The target was a polymerase nucleotidyl transferase domain-containing protein from Phaeodactylibacter, and the sequence used may represent just one of its domains.

Target sequence: MEHSIFETNRTALQSICEKYRVSKLFAFGSVTTARFDYDKSDLDLMVELEHMPPIQKGEYLMAIWNELEQLFGRKVDLLTDQPIQNPYFRSEVFSTRQLIFDGQRKEVSC

The site combined a largely hydrophobic helical face with a short strand and neighboring polar loops. The binder was a nanobody (VHH), and both chains are numbered sequentially, without an antibody numbering scheme.

Starting nanobody: DVQLQESGGGSVQAGGSLTLSCTASGLIFSIYWAGWYRQAPGKERELIATIESDGPTDYKDSVQGRFIITRDNTGDNTKSTVTLQMNRLKPEDTAVYYCNTNEEYRGRFTWGQGTRVTVSS

A model of the two together, with the target as the first chain:
């Protein structure tokens, strides 16, 4: 795998994930492929948070989204661990997703 | 793109009620999360009520028991409505109220203009 935007931003990404109690962060879609345009492509991410009250979860999701857009300088689609209803989209996400951050190890993977 | 429009704000005396509406329109497949925020003068915007796709709701302590968030995803898939019923309003509820949603295909947050609520004592 070539040098990734996740590795380039490792320290800041890890800080965001730890700050907002992210348990897992995944990338999916084009960022996991050779078609990803590092200058123009939107970034597709999926986040799992530690267990917390839904109000806090909502506040953290908004904050994570804002800070990730600032960090990567591009639009971010940040999906949650809510059940995906559309079976074709669900299949695409789970078949392409790659683990980027693991809160158990407090590590950015790439 | 999803477009959001808040409505239903106005002036009311303490103890009164208002119903706010948030209409999400555009190409929508599913809205699985929605929230109501408010921003009082000189304060940060705060999330006060949420509703998830499978129905669970949550509220800030300051509005618990007085505010009720609901949503209607039935019928036409080109519009979805999220409602905030506000009862027993207090002067400290004075703020601009915003909704925000997150849809299944797009994990982005979009702000509308908001709707102003003024509660006089």
């Amino acid at each position: 795998m070539e040098h990734s935007i996740f590795e380039t931003n490792r320290t800041a990404l890890q800080s965001i994930c730890e700050k907002y109690r992210v348990s897992k962060l995944f990338a999916f879609g084009s960022v996991t492929t050779a078609r990803f345009d590092y200058d123009k492509s939107d970034l597709d991410l999926m986040v799992e948070l530690e267990h917390m009250p839904p109000i806090q979860k909502g506040e953290y999701l908004m904050a994570i989204w804002n800070e990730l857009e600032q960090l990567f300088g591009r639009k971010v689609d940040l999906l949650t661990d809510q059940p995906i209803q559309n079976p074709y989209f669900r299949s695409e996400v789970f078949s392409t997703r790659q683990l980027i951050f693991d809160g158990q190890r407090k590590e950015v993977s790439c | 793109d999803v477009q959001l429009q808040e409505s239903g704000g106005g002036s009311v005396q303490a103890g009164g009620s208002l119903t706010l509406s948030c209409t999400a329109s555009g190409l929508i497949f599913s809205i699985y999360w929605a929230g109501w925020y408010r921003q009082a003068p000189g304060k940060e915007r705060e999330l006060i009520a949420t509703i998830e796709s499978d129905g669970p709701t949550d509220y800030k302590d300051s509005v618990q028991g007085r505010f009720i968030i609901t949503r209607d995803n039935t019928g036409d898939n080109t519009k979805s409505t999220v409602t905030l019923q506000m009862n027993r309003l207090k002067p400290e509820d004075t703020a601009v109220y915003y909704c925000n949603t997150n849809e299944e295909y797009r994990g982005r947050f979009t702000w509308g203009q908001g709707t102003r609520v003024t509660v006089s004592s």

Every structure and outcome here came from computation, and no affinity was measured. Each candidate carried one substitution in the parent, the best design up to that point.

The first candidate changed S to G at position 53 in CDR2, where the serine only grazed target Q82. Predicted affinity held about level, and the parent was kept. Glycine made no lasting contact, while binder Y32 gained one with target P83. The serine side chain probably contributed little in this background.

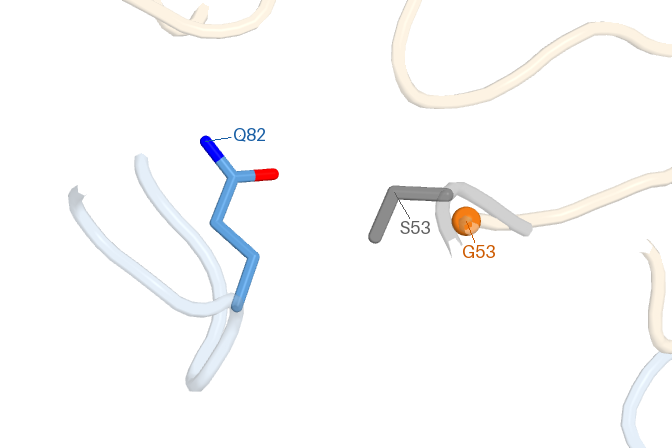
S to G at position 53 is shown near target Q82, with the old side chain in gray, the new in orange and target residues in blue. These views use one predicted model apiece and draw its polar contacts as dashes; the text counts only contacts that most of the models share.

Next came F to I at position 109 in CDR3, where the ring lay against L61, M62 and W65 of the target helix. This candidate was far less likely to bind, by the model, and was dropped. It could not be placed reliably on the target. Isoleucine is also hydrophobic, so the ring's size or flat shape probably mattered.

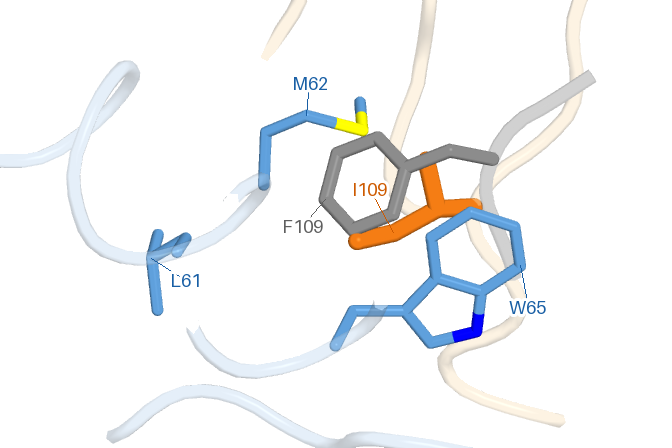
F to I at position 109, with target L61, M62 and W65.

D to M at position 58 replaced a CDR2 aspartate that rested on target P54 and I55 and hydrogen-bonded to the I55 backbone. Predicted affinity fell steeply, so D58 stayed. No dependable binding orientation emerged. Aspartate is well suited to accepting a hydrogen bond from an exposed amide at the start of a helix, a role methionine was unlikely to fill.

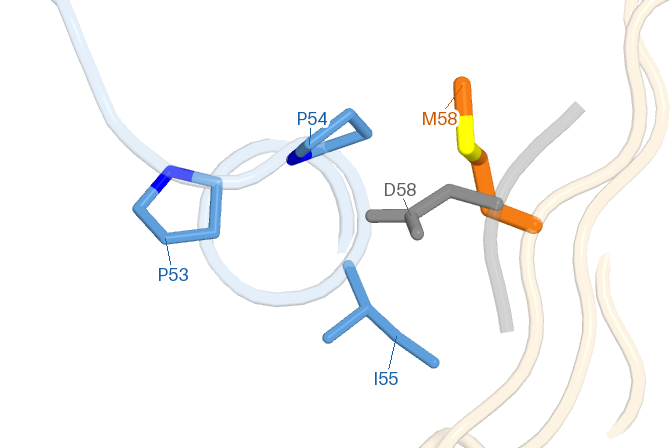
D to M at position 58, beside target P53, P54 and I55.

Also in CDR2, T to S at position 50 removed a methyl group from a residue in marginal contact with target P54 and I55. The substitution was predicted to diminish binding and was not kept. The candidate's placement was uncertain, and such faint contacts did not explain the loss. Threonine may have supported the nanobody's local structure.

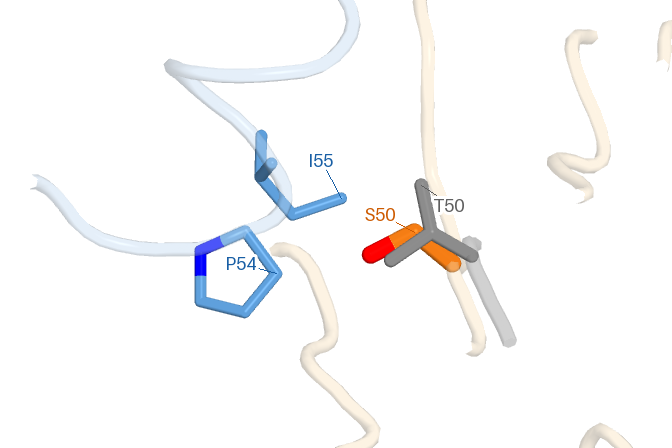
T to S at position 50, near target P54 and I55.

F to V at position 109 again replaced the ring that covered target L61, M62 and W65. Predicted affinity fell sharply, leaving the parent in place. As with isoleucine, no reliable complex was obtained, which suggested that a short, branched side chain could not span this hydrophobic patch.

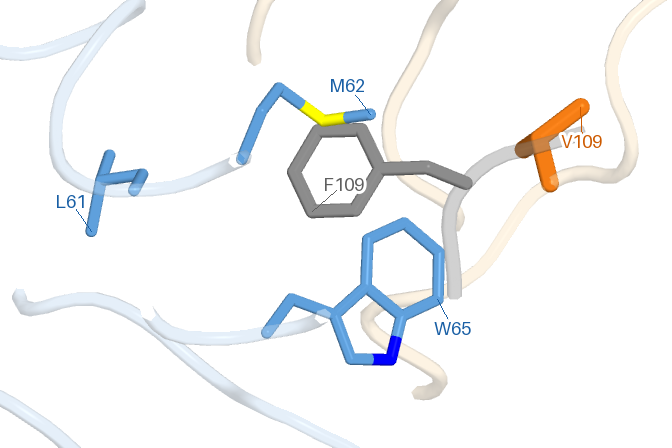
F to V at position 109, with target L61, M62 and W65.

In CDR1, Y to V at position 32 exchanged a tyrosine that leaned on target Q82. By the model, the candidate was more likely to bind, and it became the parent. Valine still touched Q82, and binder F29 now reached target N86. The smaller side chain may have let CDR1 settle more comfortably against the target loop.

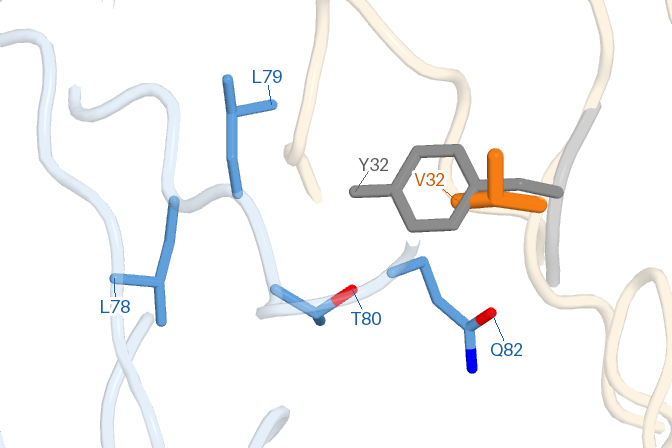
Y to V at position 32, alongside target L78, L79, T80 and Q82.

F to Y at position 29 then added a hydroxyl to the CDR1 ring lying against target N86. Predicted affinity rose, and Y29 was carried forward with V32. The tyrosine hydrogen-bonded to N86 and contacted both it and target F89. Binder W33 also met target G58, although binder E104 lost touch with F89. Pairing an aromatic surface with a hydrogen-bonding group probably suited this partly polar spot.

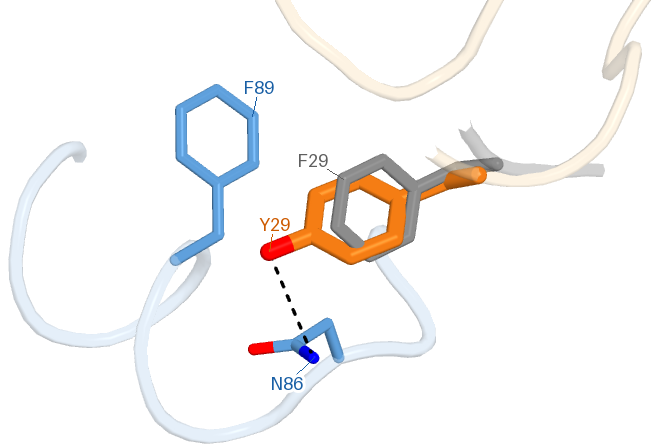
F to Y at position 29, with target N86 and F89.

W to Q at position 33 replaced the CDR1 tryptophan that now sat against target G58. This was predicted to diminish binding, so the parent stood. Glutamine found no steady partner. Binder Y29 parted from target F89 and binder V32 from target Q82, and a salt bridge between binder E52 and target K57 disappeared. The bulky indole may have been bracing its neighbors.

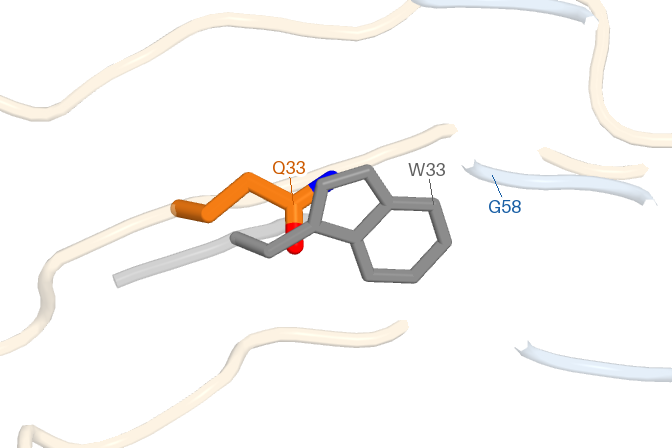
W to Q at position 33, near target G58.

V to Y at position 32 restored the original residue, now alongside Y29, in place of the valine touching target Q82. Predicted affinity fell, and valine was retained. The tyrosine contacted target T80 and Q82 and hydrogen-bonded to both backbones, while binder W33 left target G58. The added bonds did not account for the outcome; accommodating the large ring may have cost more than they returned.

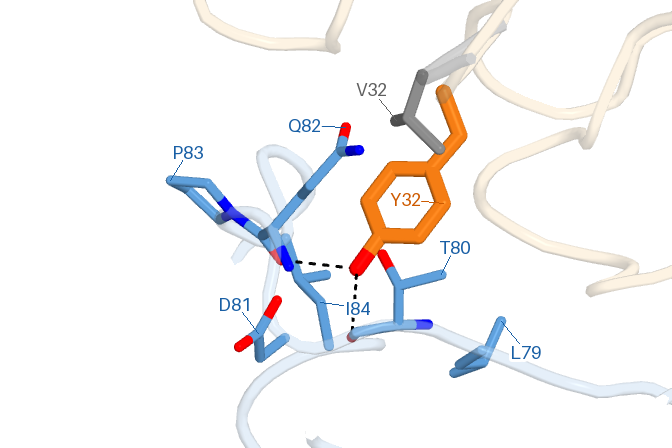
V to Y at position 32, along the target stretch from L79 to I84.

F to E at position 109 put a carboxylate where the ring, in this parent, touched target M62, W65 and L78. The model made this candidate much less likely to bind, and it was set aside. It had no trustworthy docked arrangement. Glutamate offered no aromatic surface, and burying its charge among nonpolar residues would probably have been costly.

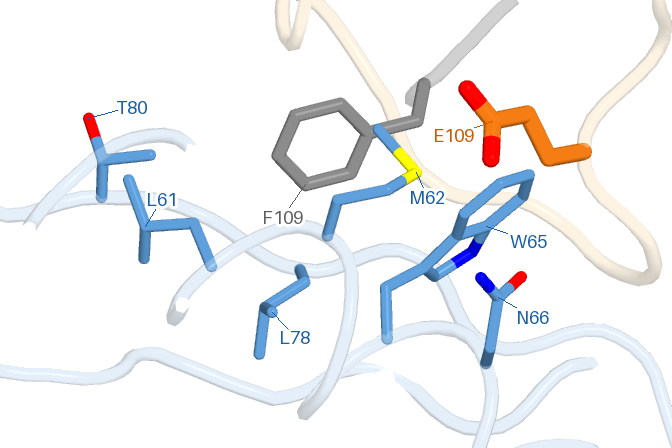
F to E at position 109, overlaid on the parent's pose near target L61, M62, W65 and L78.

E to Y at position 52 altered a CDR2 glutamate that formed a salt bridge with target K57 and both touched and hydrogen-bonded to target Q82. Predicted affinity was essentially unchanged, and E52 remained. Tyrosine lay against target P54, K57 and Q82 and hydrogen-bonded to the backbones of P54 and G58. Binder T50 also gained contact with target P54, and binder E104 with target F89. These gains seemed to offset the lost charge pair.

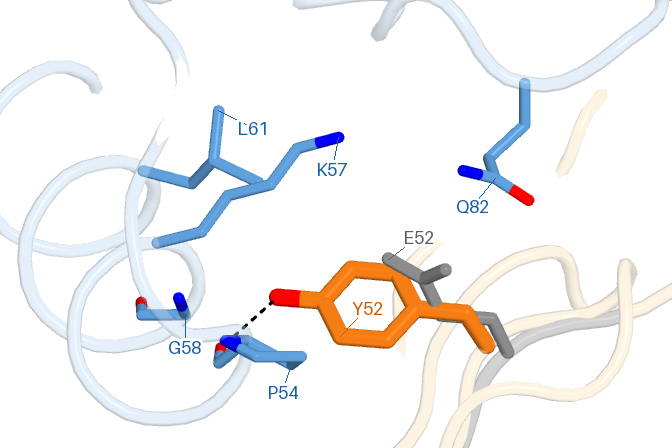
E to Y at position 52, among target P54, K57, G58, L61 and Q82.

In CDR3, E to I at position 104 replaced a glutamate that contacted target I84 and Q85 and hydrogen-bonded to the backbones of Q85 and N86. The substitution was predicted to diminish binding greatly and was discarded. Isoleucine held no stable contact, and the nanobody shifted, bringing its Y105 onto target L61, M62 and W65. Binder Y29, E52 and S53 lost interactions with target N86, K57 and Q82, respectively. Side-chain hydrogen bonds to the loop backbone, which isoleucine cannot make, had probably helped fix the orientation.

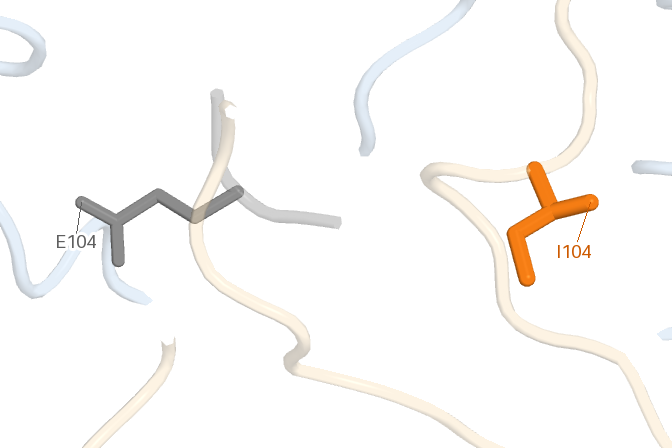
I replaces E at position 104 in an overlay of the parent on the candidate's pose.

V to S at position 32 put a small polar residue where valine met target Q82. The candidate was less likely to bind, by the model, and was not adopted. Serine made no persistent contact, and binder Y29 lost target F89. Smallness alone was apparently insufficient, and some nonpolar bulk seemed useful.

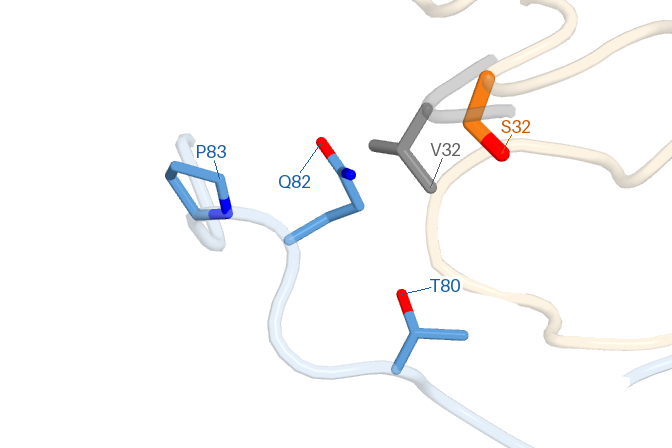
V to S at position 32, near target T80, Q82 and P83.

E to N at position 104 substituted a shorter, neutral amide for the glutamate that lay on target I84 and Q85 and bonded to the Q85 and N86 backbones. It was predicted to boost binding, and this candidate became the parent. Asparagine nestled against target T80 and Q82, hydrogen-bonding to both backbones and to the T80 side chain. Binder Y29 and V32 gained contact with target Q85, which also hydrogen-bonded to the backbone of binder S30. Meanwhile, binder Y29 left target F89 and binder W33 left target G58. Able to both donate and accept hydrogen bonds, asparagine may have gripped the earlier part of the loop while freeing Q85 for CDR1.

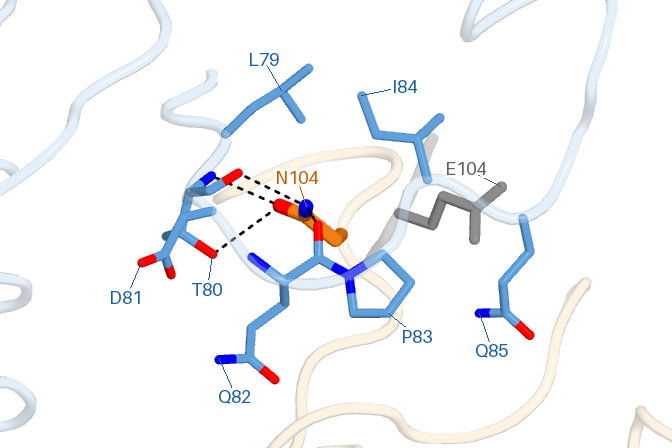
E to N at position 104, along the target stretch from L79 to Q85.

E to V at position 52 removed the carboxylate paired with target K57. Predicted affinity fell, so the glutamate was kept. Valine only brushed target Q82, binder V32 lost target Q85, and binder S53 lost its hydrogen bonds to Q82. Unlike tyrosine earlier, valine appeared too short and nonpolar to compensate for the salt bridge.

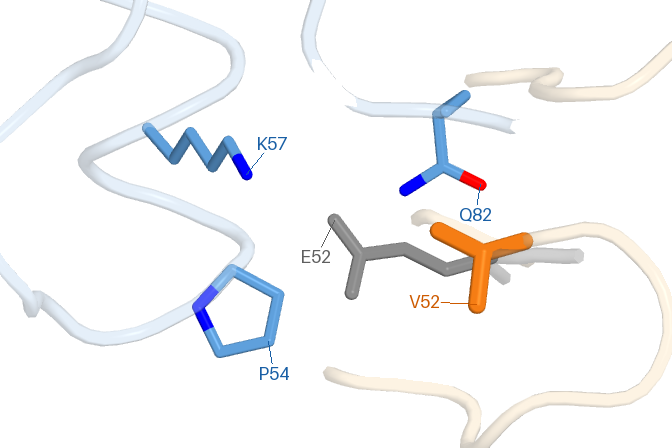
E to V at position 52, with target P54, K57 and Q82.

V to L at position 32 lengthened the side chain that now touched target Q82 and Q85. By the model, binding became far less likely, and the parent was retained. Leucine kept only the Q82 contact. Binder Y29 and S30 lost their interactions with Q85, and the backbone of binder S53 lost its bond to Q82, though binder N104 gained one to the target P83 backbone. The extra length and different branching probably disturbed the close fit around Q85.

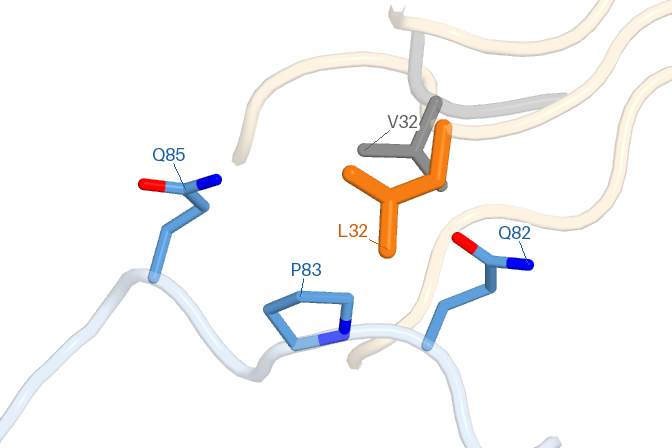
V to L at position 32, beside target Q82, P83 and Q85.

F to W at position 109 enlarged the ring resting on target L61, M62 and W65. The candidate was about as likely to bind as the parent, by the model, and F109 stayed. Tryptophan contacted M62 and W65 but not L61, and binder Y37 lost its contact with M62. The patch seemed to accept either aromatic ring, with no reward for extra size.

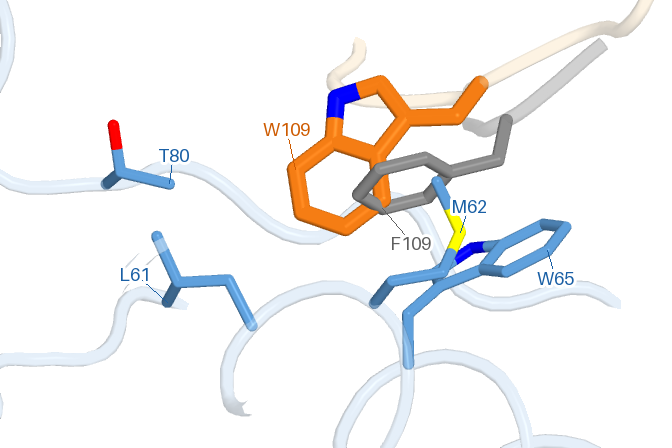
F to W at position 109, with target L61, M62, W65 and T80.

Y to S at position 29 shortened the residue that lay against target Q85 and N86 and hydrogen-bonded to N86. Predicted affinity fell a long way, and the substitution was rejected. Serine scarcely reached Q85, binder S30 and V32 lost their interactions with that residue, and the binder S53 backbone lost its bond to target Q82. Binder N104 gained a bond to the target P83 backbone and contact with target I84. The hydroxyl apparently needed the ring's reach and packing surface to be useful.

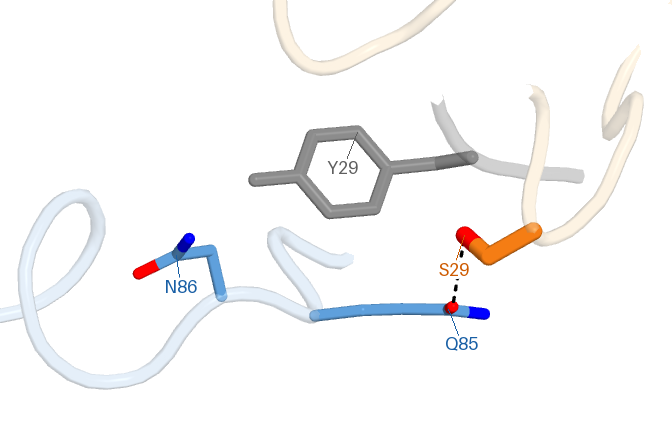
Y to S at position 29, near target Q85 and N86.

The best design overall combined Y to V at position 32, F to Y at position 29 and E to N at position 104. It was far more likely to bind than the starting nanobody, by the model, although confidence in its predicted interface was moderate.

Final nanobody: DVQLQESGGGSVQAGGSLTLSCTASGLIYSIVWAGWYRQAPGKERELIATIESDGPTDYKDSVQGRFIITRDNTGDNTKSTVTLQMNRLKPEDTAVYYCNTNENYRGRFTWGQGTRVTVSS

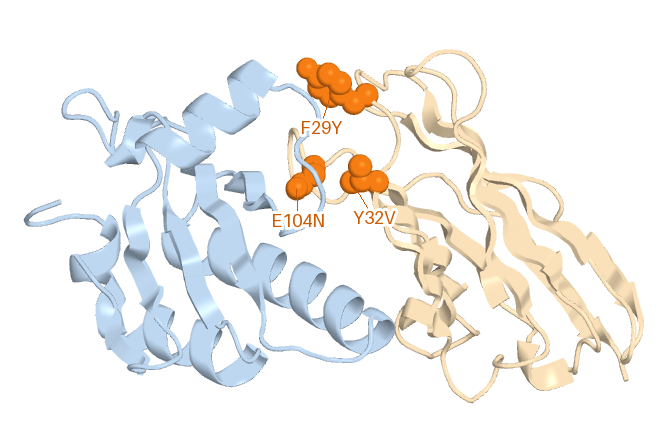
The whole final complex, with the target in pale blue, the binder in pale orange and side chains that differ from the start as orange spheres.

Taken together, the predictions favored a binder that covered the target's hydrophobic helix and hydrogen-bonded along the nearby loop. Target L61, M62 and W65 called for an aromatic residue at binder position 109, either F or W. At the start of that helix, D was preferred at binder position 58, probably for its backbone hydrogen bond, while position 52 accepted either glutamate paired with target K57 or tyrosine with contacts of its own. Binder T50 and W33 were worth keeping despite little direct contact.

Other modelled contacts were never tested by substitution. Binder Y37 and W111 touched target M62, binder L47 lay along the helix, and binder K60 paired with target E59. Binder G107 bonded backbone to backbone with target L78, and binder R108 formed salt bridges with target D42 and D77.

The predicted gains all arose along target T80 to N86, where the favored binder residues were tyrosine at 29, a compact valine at 32 and a short, hydrogen-bonding asparagine at 104. The predictions argued against branched aliphatic or acidic residues at 109, the nonpolar replacements tried at 52, 58 and 104, serine at 29, and larger or more polar residues at 32, even when they added hydrogen bonds.